# Shaping a nanobody against ribosomal protein L11 methyltransferase

Target, ribosomal protein L11 methyltransferase from Bacteroidota (possibly a single domain): MDLHGKTVLDMGCGTGILAILSAQKGAKDICAIDIDEWSYNNSLENIKLNVVKDVRVQLGDKQLIENRFYNIIYANINKNILTADIPVYAANIHQGGKLLLSGFYKEDFDDINEIAIASGLKLTNQREKNNWLMLSYLKIN

Starting nanobody, numbered sequentially along its chain: EVQLVESGGGVVQPGGSLRLSCVASRILTDNDMMAWYRQTPGNQRDWLATILRGNRLNYADSVKGRFTVSRDNAKNTVYLQMNSLRPEDTALYYCRDLPRNYWGQGTLVTVSS

Here is the predicted structure of the unmutated complex.
Amino acid sequence: MDLHGKTVLDMGCGTGILAILSAQKGAKDICAIDIDEWSYNNSLENIKLNVVKDVRVQLGDKQLIENRFYNIIYANINKNILTADIPVYAANIHQGGKLLLSGFYKEDFDDINEIAIASGLKLTNQREKNNWLMLSYLKIN
Amino acid sequence: EVQLVESGGGVVQPGGSLRLSCVASRILTDNDMMAWYRQTPGNQRDWLATILRGNRLNYADSVKGRFTVSRDNAKNTVYLQMNSLRPEDTALYYCRDLPRNYWGQGTLVTVSS
Repeated sequence: MDLHGKTVLDMGCGTGILAILSAQKGAKDICAIDIDEWSYNNSLENIKLNVVKDVRVQLGDKQLIENRFYNIIYANINKNILTADIPVYAANIHQGGKLLLSGFYKEDFDDINEIAIASGLKLTNQREKNNWLMLSYLKIN
Repeated sequence: EVQLVESGGGVVQPGGSLRLSCVASRILTDNDMMAWYRQTPGNQRDWLATILRGNRLNYADSVKGRFTVSRDNAKNTVYLQMNSLRPEDTALYYCRDLPRNYWGQGTLVTVSS
């Protein structure tokens, strides 16, 4: 996916791999957030090692999103946290932007999809591997 | 902890109208995201409408054009205006603080002739 000129948020960034890939695909304003200090430090190191620019790494949770809007938000977060966070993610996506969710299981679909729809998102893709589920949403309004 | 109290339910004839109110125990602003759901016995709660940040409105297809969600932040209240009511709209209606996942106790709407 060509991300040239796009703004990207990587929530629950872990090692920072999605943020780094986004930069390599042309994204120009990338934020990577994780609540875990080890993940935060690891992401900073990996960004330096990969010599990527325009990636900011922050330690925290959804409150750091605040008044920023993104074309694409990635969230690799478990179901219990995700159900509270999705309305905030949806509120901070530009119209026509995308939300990509992972970090949960097939049986979590109904609960996650219900909150996403209530938040003004439309399911566009669903993939499963080894009982792990990934969902893609489009912000329609 | 936040408390939500729904009111305005009652018995109405088919084709009639009701306005439901949801009063929050905290200050509401245009940054709050509040939703309405309904439930019949033995079934899960069905999402109906959401008022999102910046007063963006989102409706389930089943109620679009008949129901309108709005808010009055001065009164810490969210409203659901229900028009052209049908017998299948009979249910217990709940409001929800969407990100915080707080629910009210519900208000009963009965549509019967």

The target site comprised the helical residues Pro87, Val88, Ala91, Glu114, Ile115, Ile117, Ala118 and Ser119, and the loop residues Gln95, Gly120 and Asn141. All structures and outcomes here are predictions from a structural model, plausible but untested by experiment.

Each design altered the best nanobody so far, called the incumbent, and was compared with it. Changed positions always belong to the nanobody.

## 1. R53K and R56T

With R53K and R56T in CDR2, predicted affinity was essentially unchanged. Lys53 still packed against the target's Ala91, but traded a hydrogen bond to Asn92 for one to the Glu66 backbone. Thr56 removed a positive charge near the target's Lys139 and only grazed Asn141. The starting design remained the incumbent.

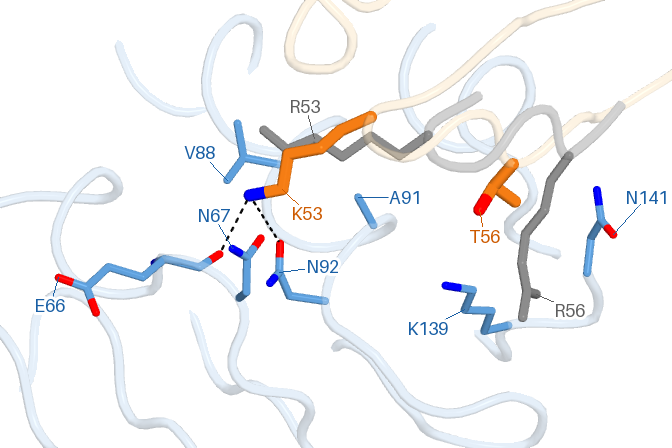
R53K and R56T near Glu66, Ala91, Asn92 and Lys139, with old side chains gray, new ones orange and target residues blue. The close-ups each come from a single predicted structure, whose polar contacts are dashed; a bond that most other predictions lack is treated as absent in the text.

## 2. T50R and L52S

T50R and L52S were strongly disfavored by the calculation, which found no reliable binding pose. In CDR2, Thr50 had hydrogen-bonded to the target's Ala118 backbone, and Leu52 had rested on Ser119. Arginine may have been too long for the first role, and serine too small for the second.

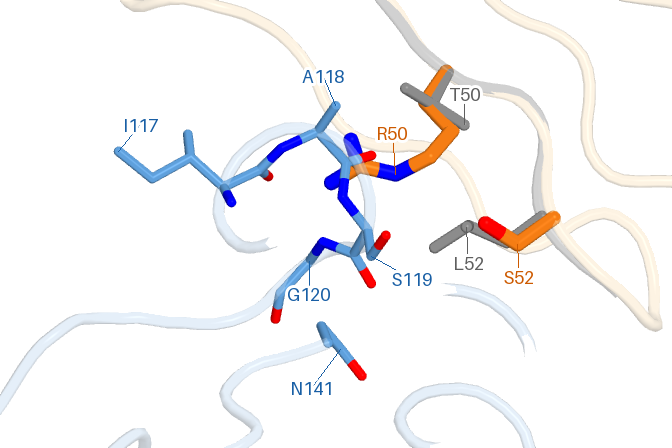
T50R and L52S overlaid beside the target's Ala118 and Ser119.

## 3. R96Y and P99V

Changing CDR3 by R96Y and P99V lowered predicted affinity and left the pose uncertain. Tyrosine could not reproduce Arg96's salt bridge to the target's Glu114. Valine replaced a proline that had packed on the target's Pro87 and perhaps stiffened the loop.

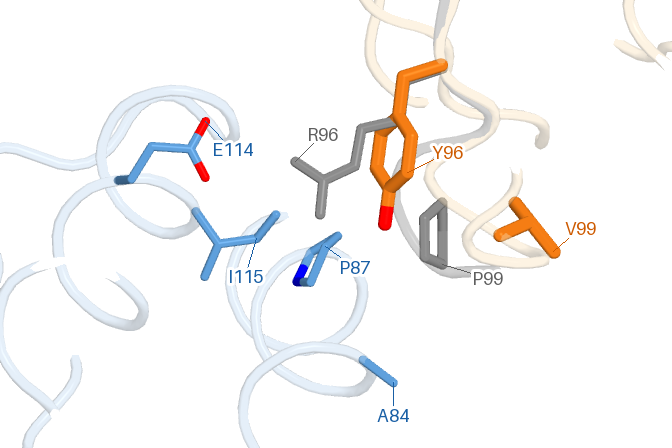
R96Y and P99V overlaid beside the target's Pro87 and Glu114.

## 4. L52F and R53A

L52F with R53A was predicted to improve binding, and this design became the incumbent. Phe52 extended leucine's contact with the target's Ser119 to Gly120 and Asn141, plausibly because a flat ring suits the exposed backbone around a glycine. Ala53 gave up the contacts with Ala91 and Asn92. Neither change was tested alone.

Elsewhere, the nanobody's Arg56 gained packing on Asn141 and Pro99 on Val88, while Met33 left Pro87 and Tyr37 left Glu114.

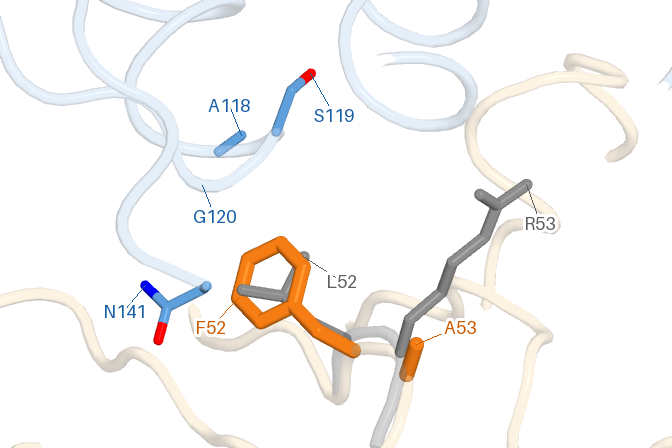
L52F and R53A with the target's Ser119, Gly120 and Asn141.

## 5. A53R and N58S

Computed binding went down sharply with A53R and N58S, and no dependable pose emerged. Ala53 had made no lasting contact, and Asn58 only brushed the target's Ile117 and Asn141, so lost contacts explained little. Arg53, though present at the start, may have fitted poorly alongside Phe52.

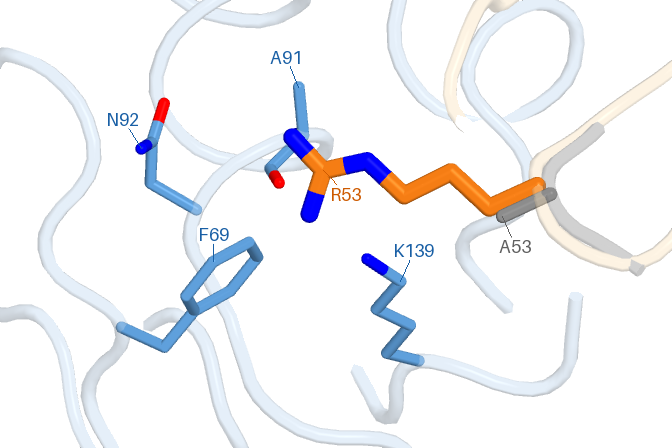
A53R overlaid near the target's Phe69, Ala91, Asn92 and Lys139.

## 6. T50A and F52R

The pair T50A and F52R made predicted binding much weaker, with no trustworthy pose. Alanine lacked a hydroxyl for the bond to the target's Ala118 backbone, and flexible, charged arginine was probably a poor substitute for the ring over Gly120.

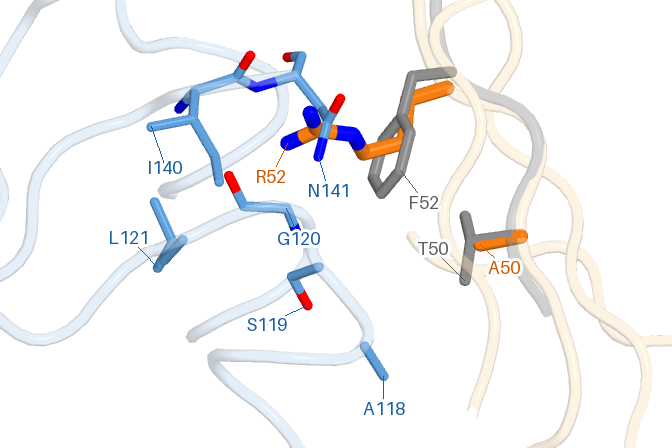
T50A and F52R overlaid beside the target's Ala118, Gly120 and Asn141.

## 7. R96A and L98S

R96A and L98S were predicted to impair binding severely, leaving the pose unresolved. By now Arg96 merely grazed the target's Ile115, though it may have supported CDR3. Leu98 had covered the target's Pro87, a nonpolar ring less suited to a small polar serine.

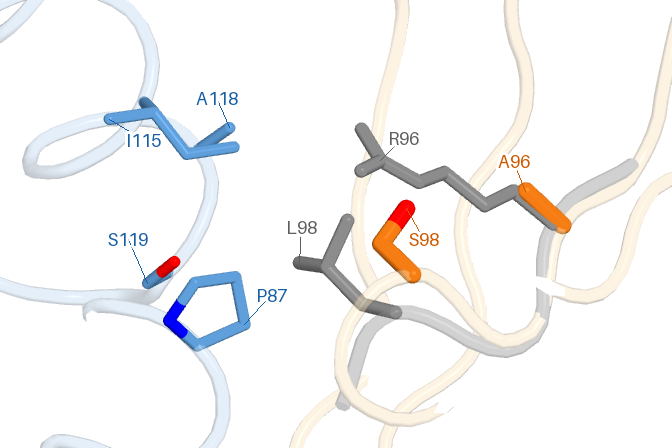
R96A and L98S overlaid beside the target's Pro87 and Ile115.

## 8. N58H and L98I

For N58H with L98I, predicted affinity was far lower and no convincing pose appeared. Histidine may have crowded the spot beside the target's Ile117 and Asn141, while isoleucine's branching nearer the backbone could have altered packing on Pro87.

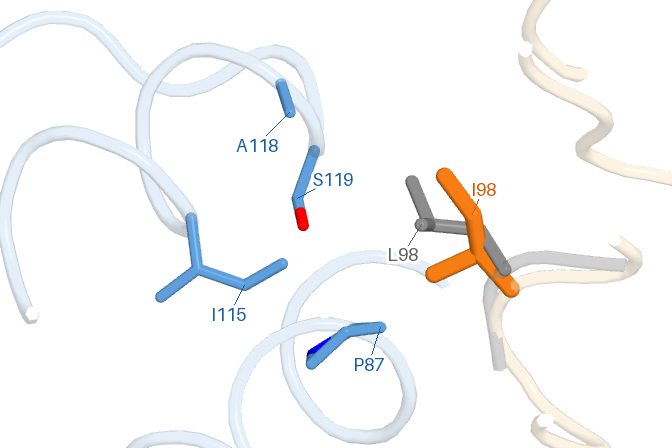
L98I overlaid near the target's Pro87, Ile115 and Ala118.

## 9. R56K and L98F

The calculation heavily disfavored R56K with L98F and could not settle on a pose. Lysine kept the charge but lacked the flat guanidinium group of Arg56, which had lain against the target's Gln95 and Asn141. Phenylalanine may have been too bulky beside Pro87.

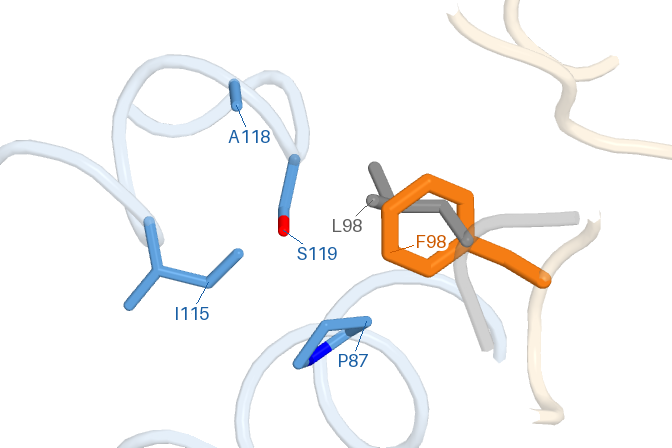
L98F overlaid near the target's Pro87, Ile115 and Ala118.

## 10. F52G and P99K

After F52G and P99K, computed binding fell steeply and the nanobody shifted. Lys99 kept proline's contacts with the target's Pro87 and Val88, whereas Gly52 lost all packing on Ser119, Gly120 and Asn141. The missing ring was therefore the likelier cause.

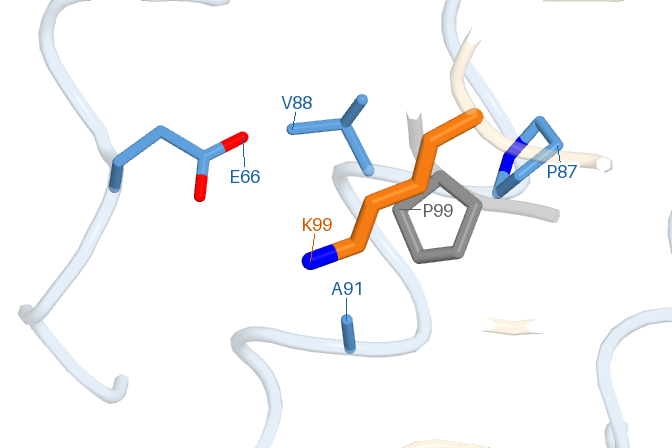
P99K beside the target's Pro87, Val88 and Ala91.

## 11. L98S and P99F

L98S with P99F gave weaker predicted binding in a shifted pose. Ser98 still touched the target's Pro87, and Phe99 added Ala91 to proline's contacts. However, the nanobody's Met33 moved from Ala91 to Pro87, Phe52 lost Asn141, and Asp46 approached the like-charged Glu114. These rearrangements may have outweighed the added packing.

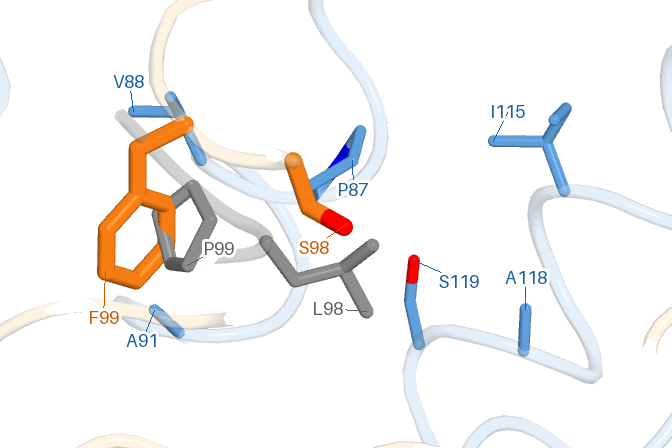
L98S and P99F beside the target's Pro87, Val88 and Ala91.

## 12. T50S and N58I

Predicted affinity dropped greatly with T50S and N58I, and the pose was unreliable. Serine kept a hydroxyl but lost the methyl group that may have oriented Thr50 toward the target's Ala118. Isoleucine offered no polar side-chain partner for Asn141.

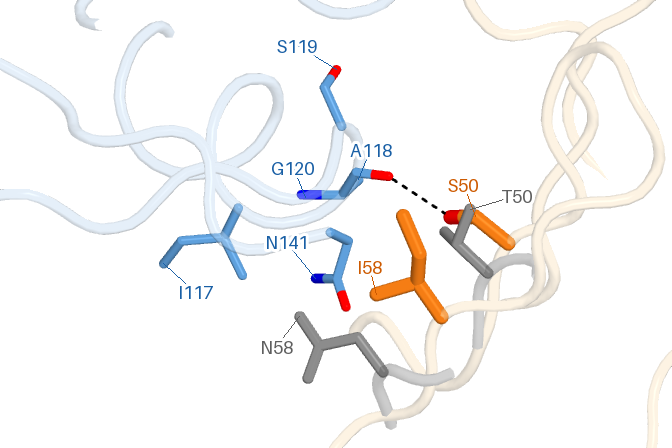
T50S and N58I beside the target's Ile117, Ala118 and Asn141.

## 13. L57Q and L98I

L57Q and L98I were disfavored by the calculation. Gln57, like leucine, only skimmed the target's Asn141. Ile98 kept Pro87 and added Ala118, but neighboring Pro99 lost Val88, so the contacts gave no clear explanation. Because a pose survived here, His58 became the stronger suspect in design 8.

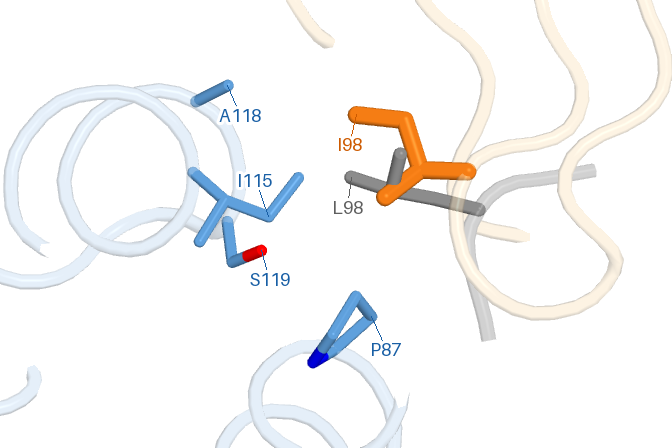
L98I beside the target's Pro87, Ile115 and Ala118.

## 14. T50N and R56S

Predicted binding was much weaker with T50N and R56S, and no credible pose was found. Asparagine can donate a hydrogen bond, but perhaps not with the geometry the target's Ala118 backbone required. Serine was probably too short to replace Arg56 against Gln95 and Asn141.

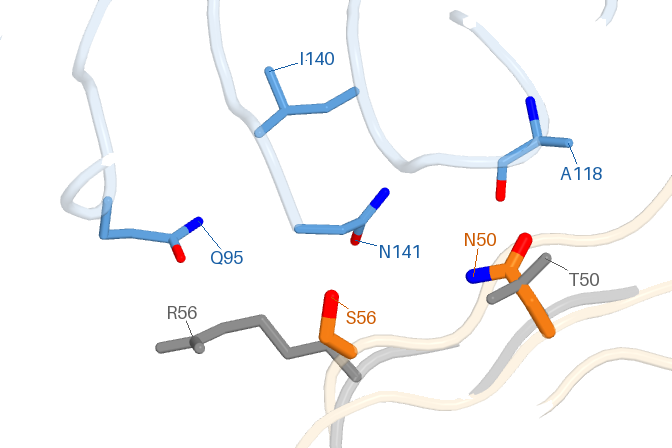
T50N and R56S overlaid beside the target's Gln95, Ala118 and Asn141.

## 15. N31L and N58S

With N31L and N58S, computed binding went up, and both changes entered the incumbent. Ser58 hydrogen-bonded to the target's Asn141, which asparagine had only brushed, although Pro99 lost its packing on Pro87. Position 31 in CDR1 made no steady contact before or after.

The new bond was the likeliest source of the gain, though Leu31 could have acted indirectly. Serine's tolerance here also pointed toward Arg53 as the difficulty in design 5.

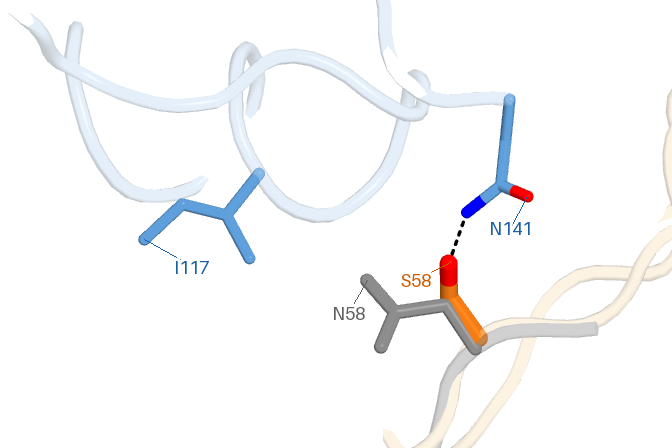
N58S beside the target's Ile117 and Asn141.

## 16. F52T and S58H

F52T with S58H was predicted to impair binding greatly, and the pose became uncertain. Threonine was probably too small to span the target's Ser119, Gly120 and Asn141, while bulkier histidine replaced the hydroxyl that had bonded to Asn141.

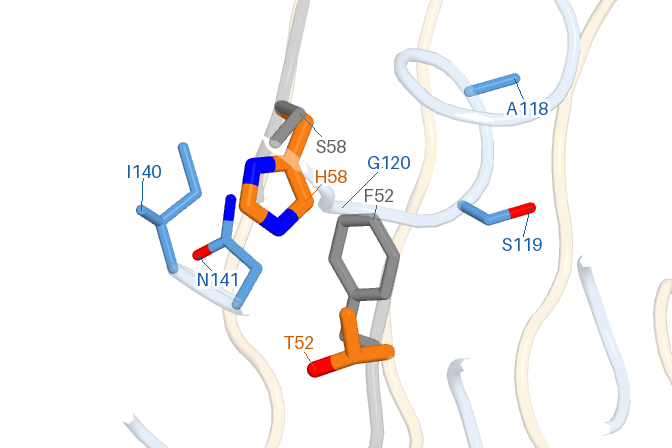
F52T and S58H overlaid beside the target's Ser119, Gly120 and Asn141.

## 17. M33Q and F52L

M33Q and F52L left predicted affinity far lower, without a well-defined pose. Glutamine put a polar amide where Met33 of CDR1 had packed on the target's Pro87, Ala91 and Ser119. Leu52 had supported a pose at the start, but without phenylalanine's reach to Gly120 and Asn141. Both changes may have contributed.

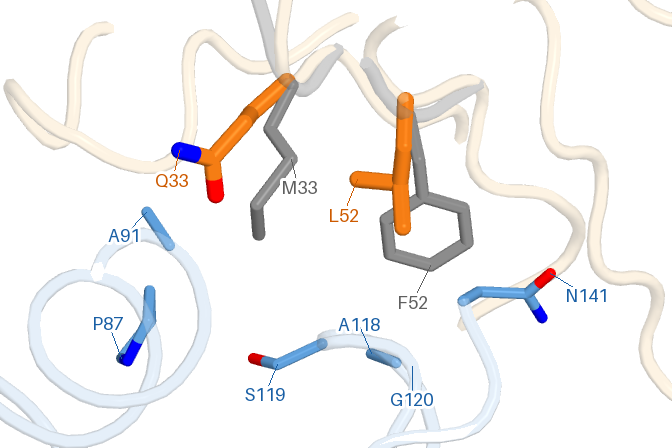
M33Q and F52L overlaid beside the target's Pro87, Ala91, Ser119 and Gly120.

## The resulting nanobody

Design 15 was the best overall, carrying N31L, L52F, R53A and N58S. Its predicted binding was much stronger than the starting design's, with moderate confidence in the modelled interface.

Final sequence: EVQLVESGGGVVQPGGSLRLSCVASRILTDLDMMAWYRQTPGNQRDWLATIFAGNRLSYADSVKGRFTVSRDNAKNTVYLQMNSLRPEDTALYYCRDLPRNYWGQGTLVTVSS

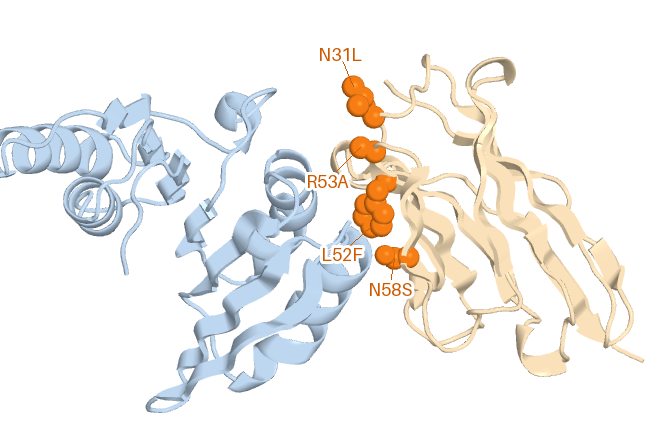
The final complex, with the target pale blue, the nanobody pale orange and side chains that differ from the start as orange spheres.

## What the predictions favor

The predictions favored nonpolar cover for the target's helices: Met33 on Pro87, Ala91 and Ser119, Leu98 on Pro87, and the untested framework residue Trp47 on Ile117 and Ala118. Over the target's Ser119, Gly120 and Asn141, they favored an aromatic ring at position 52.

Around this packing, they favored well-placed polar groups: Thr50 bonded to the target's Ala118 backbone, a small Ser58 bonded to Asn141, and a long Arg56 bonded to Gln95 and lying against Asn141. Alanine sufficed at 53. The original salt bridge to Glu114 did not persist, and the nanobody's Asp46 ended near that residue, a possible repulsion.

Changes to avoid, by these calculations, were replacing Thr50 or Leu98, losing the ring at 52, and adding bulk at 58. Designs altering Met33, Arg96 or Pro99 were also disfavored, as were those altering Arg56 once Phe52 was present. Because every change came with a partner, each of these preferences remains an inference.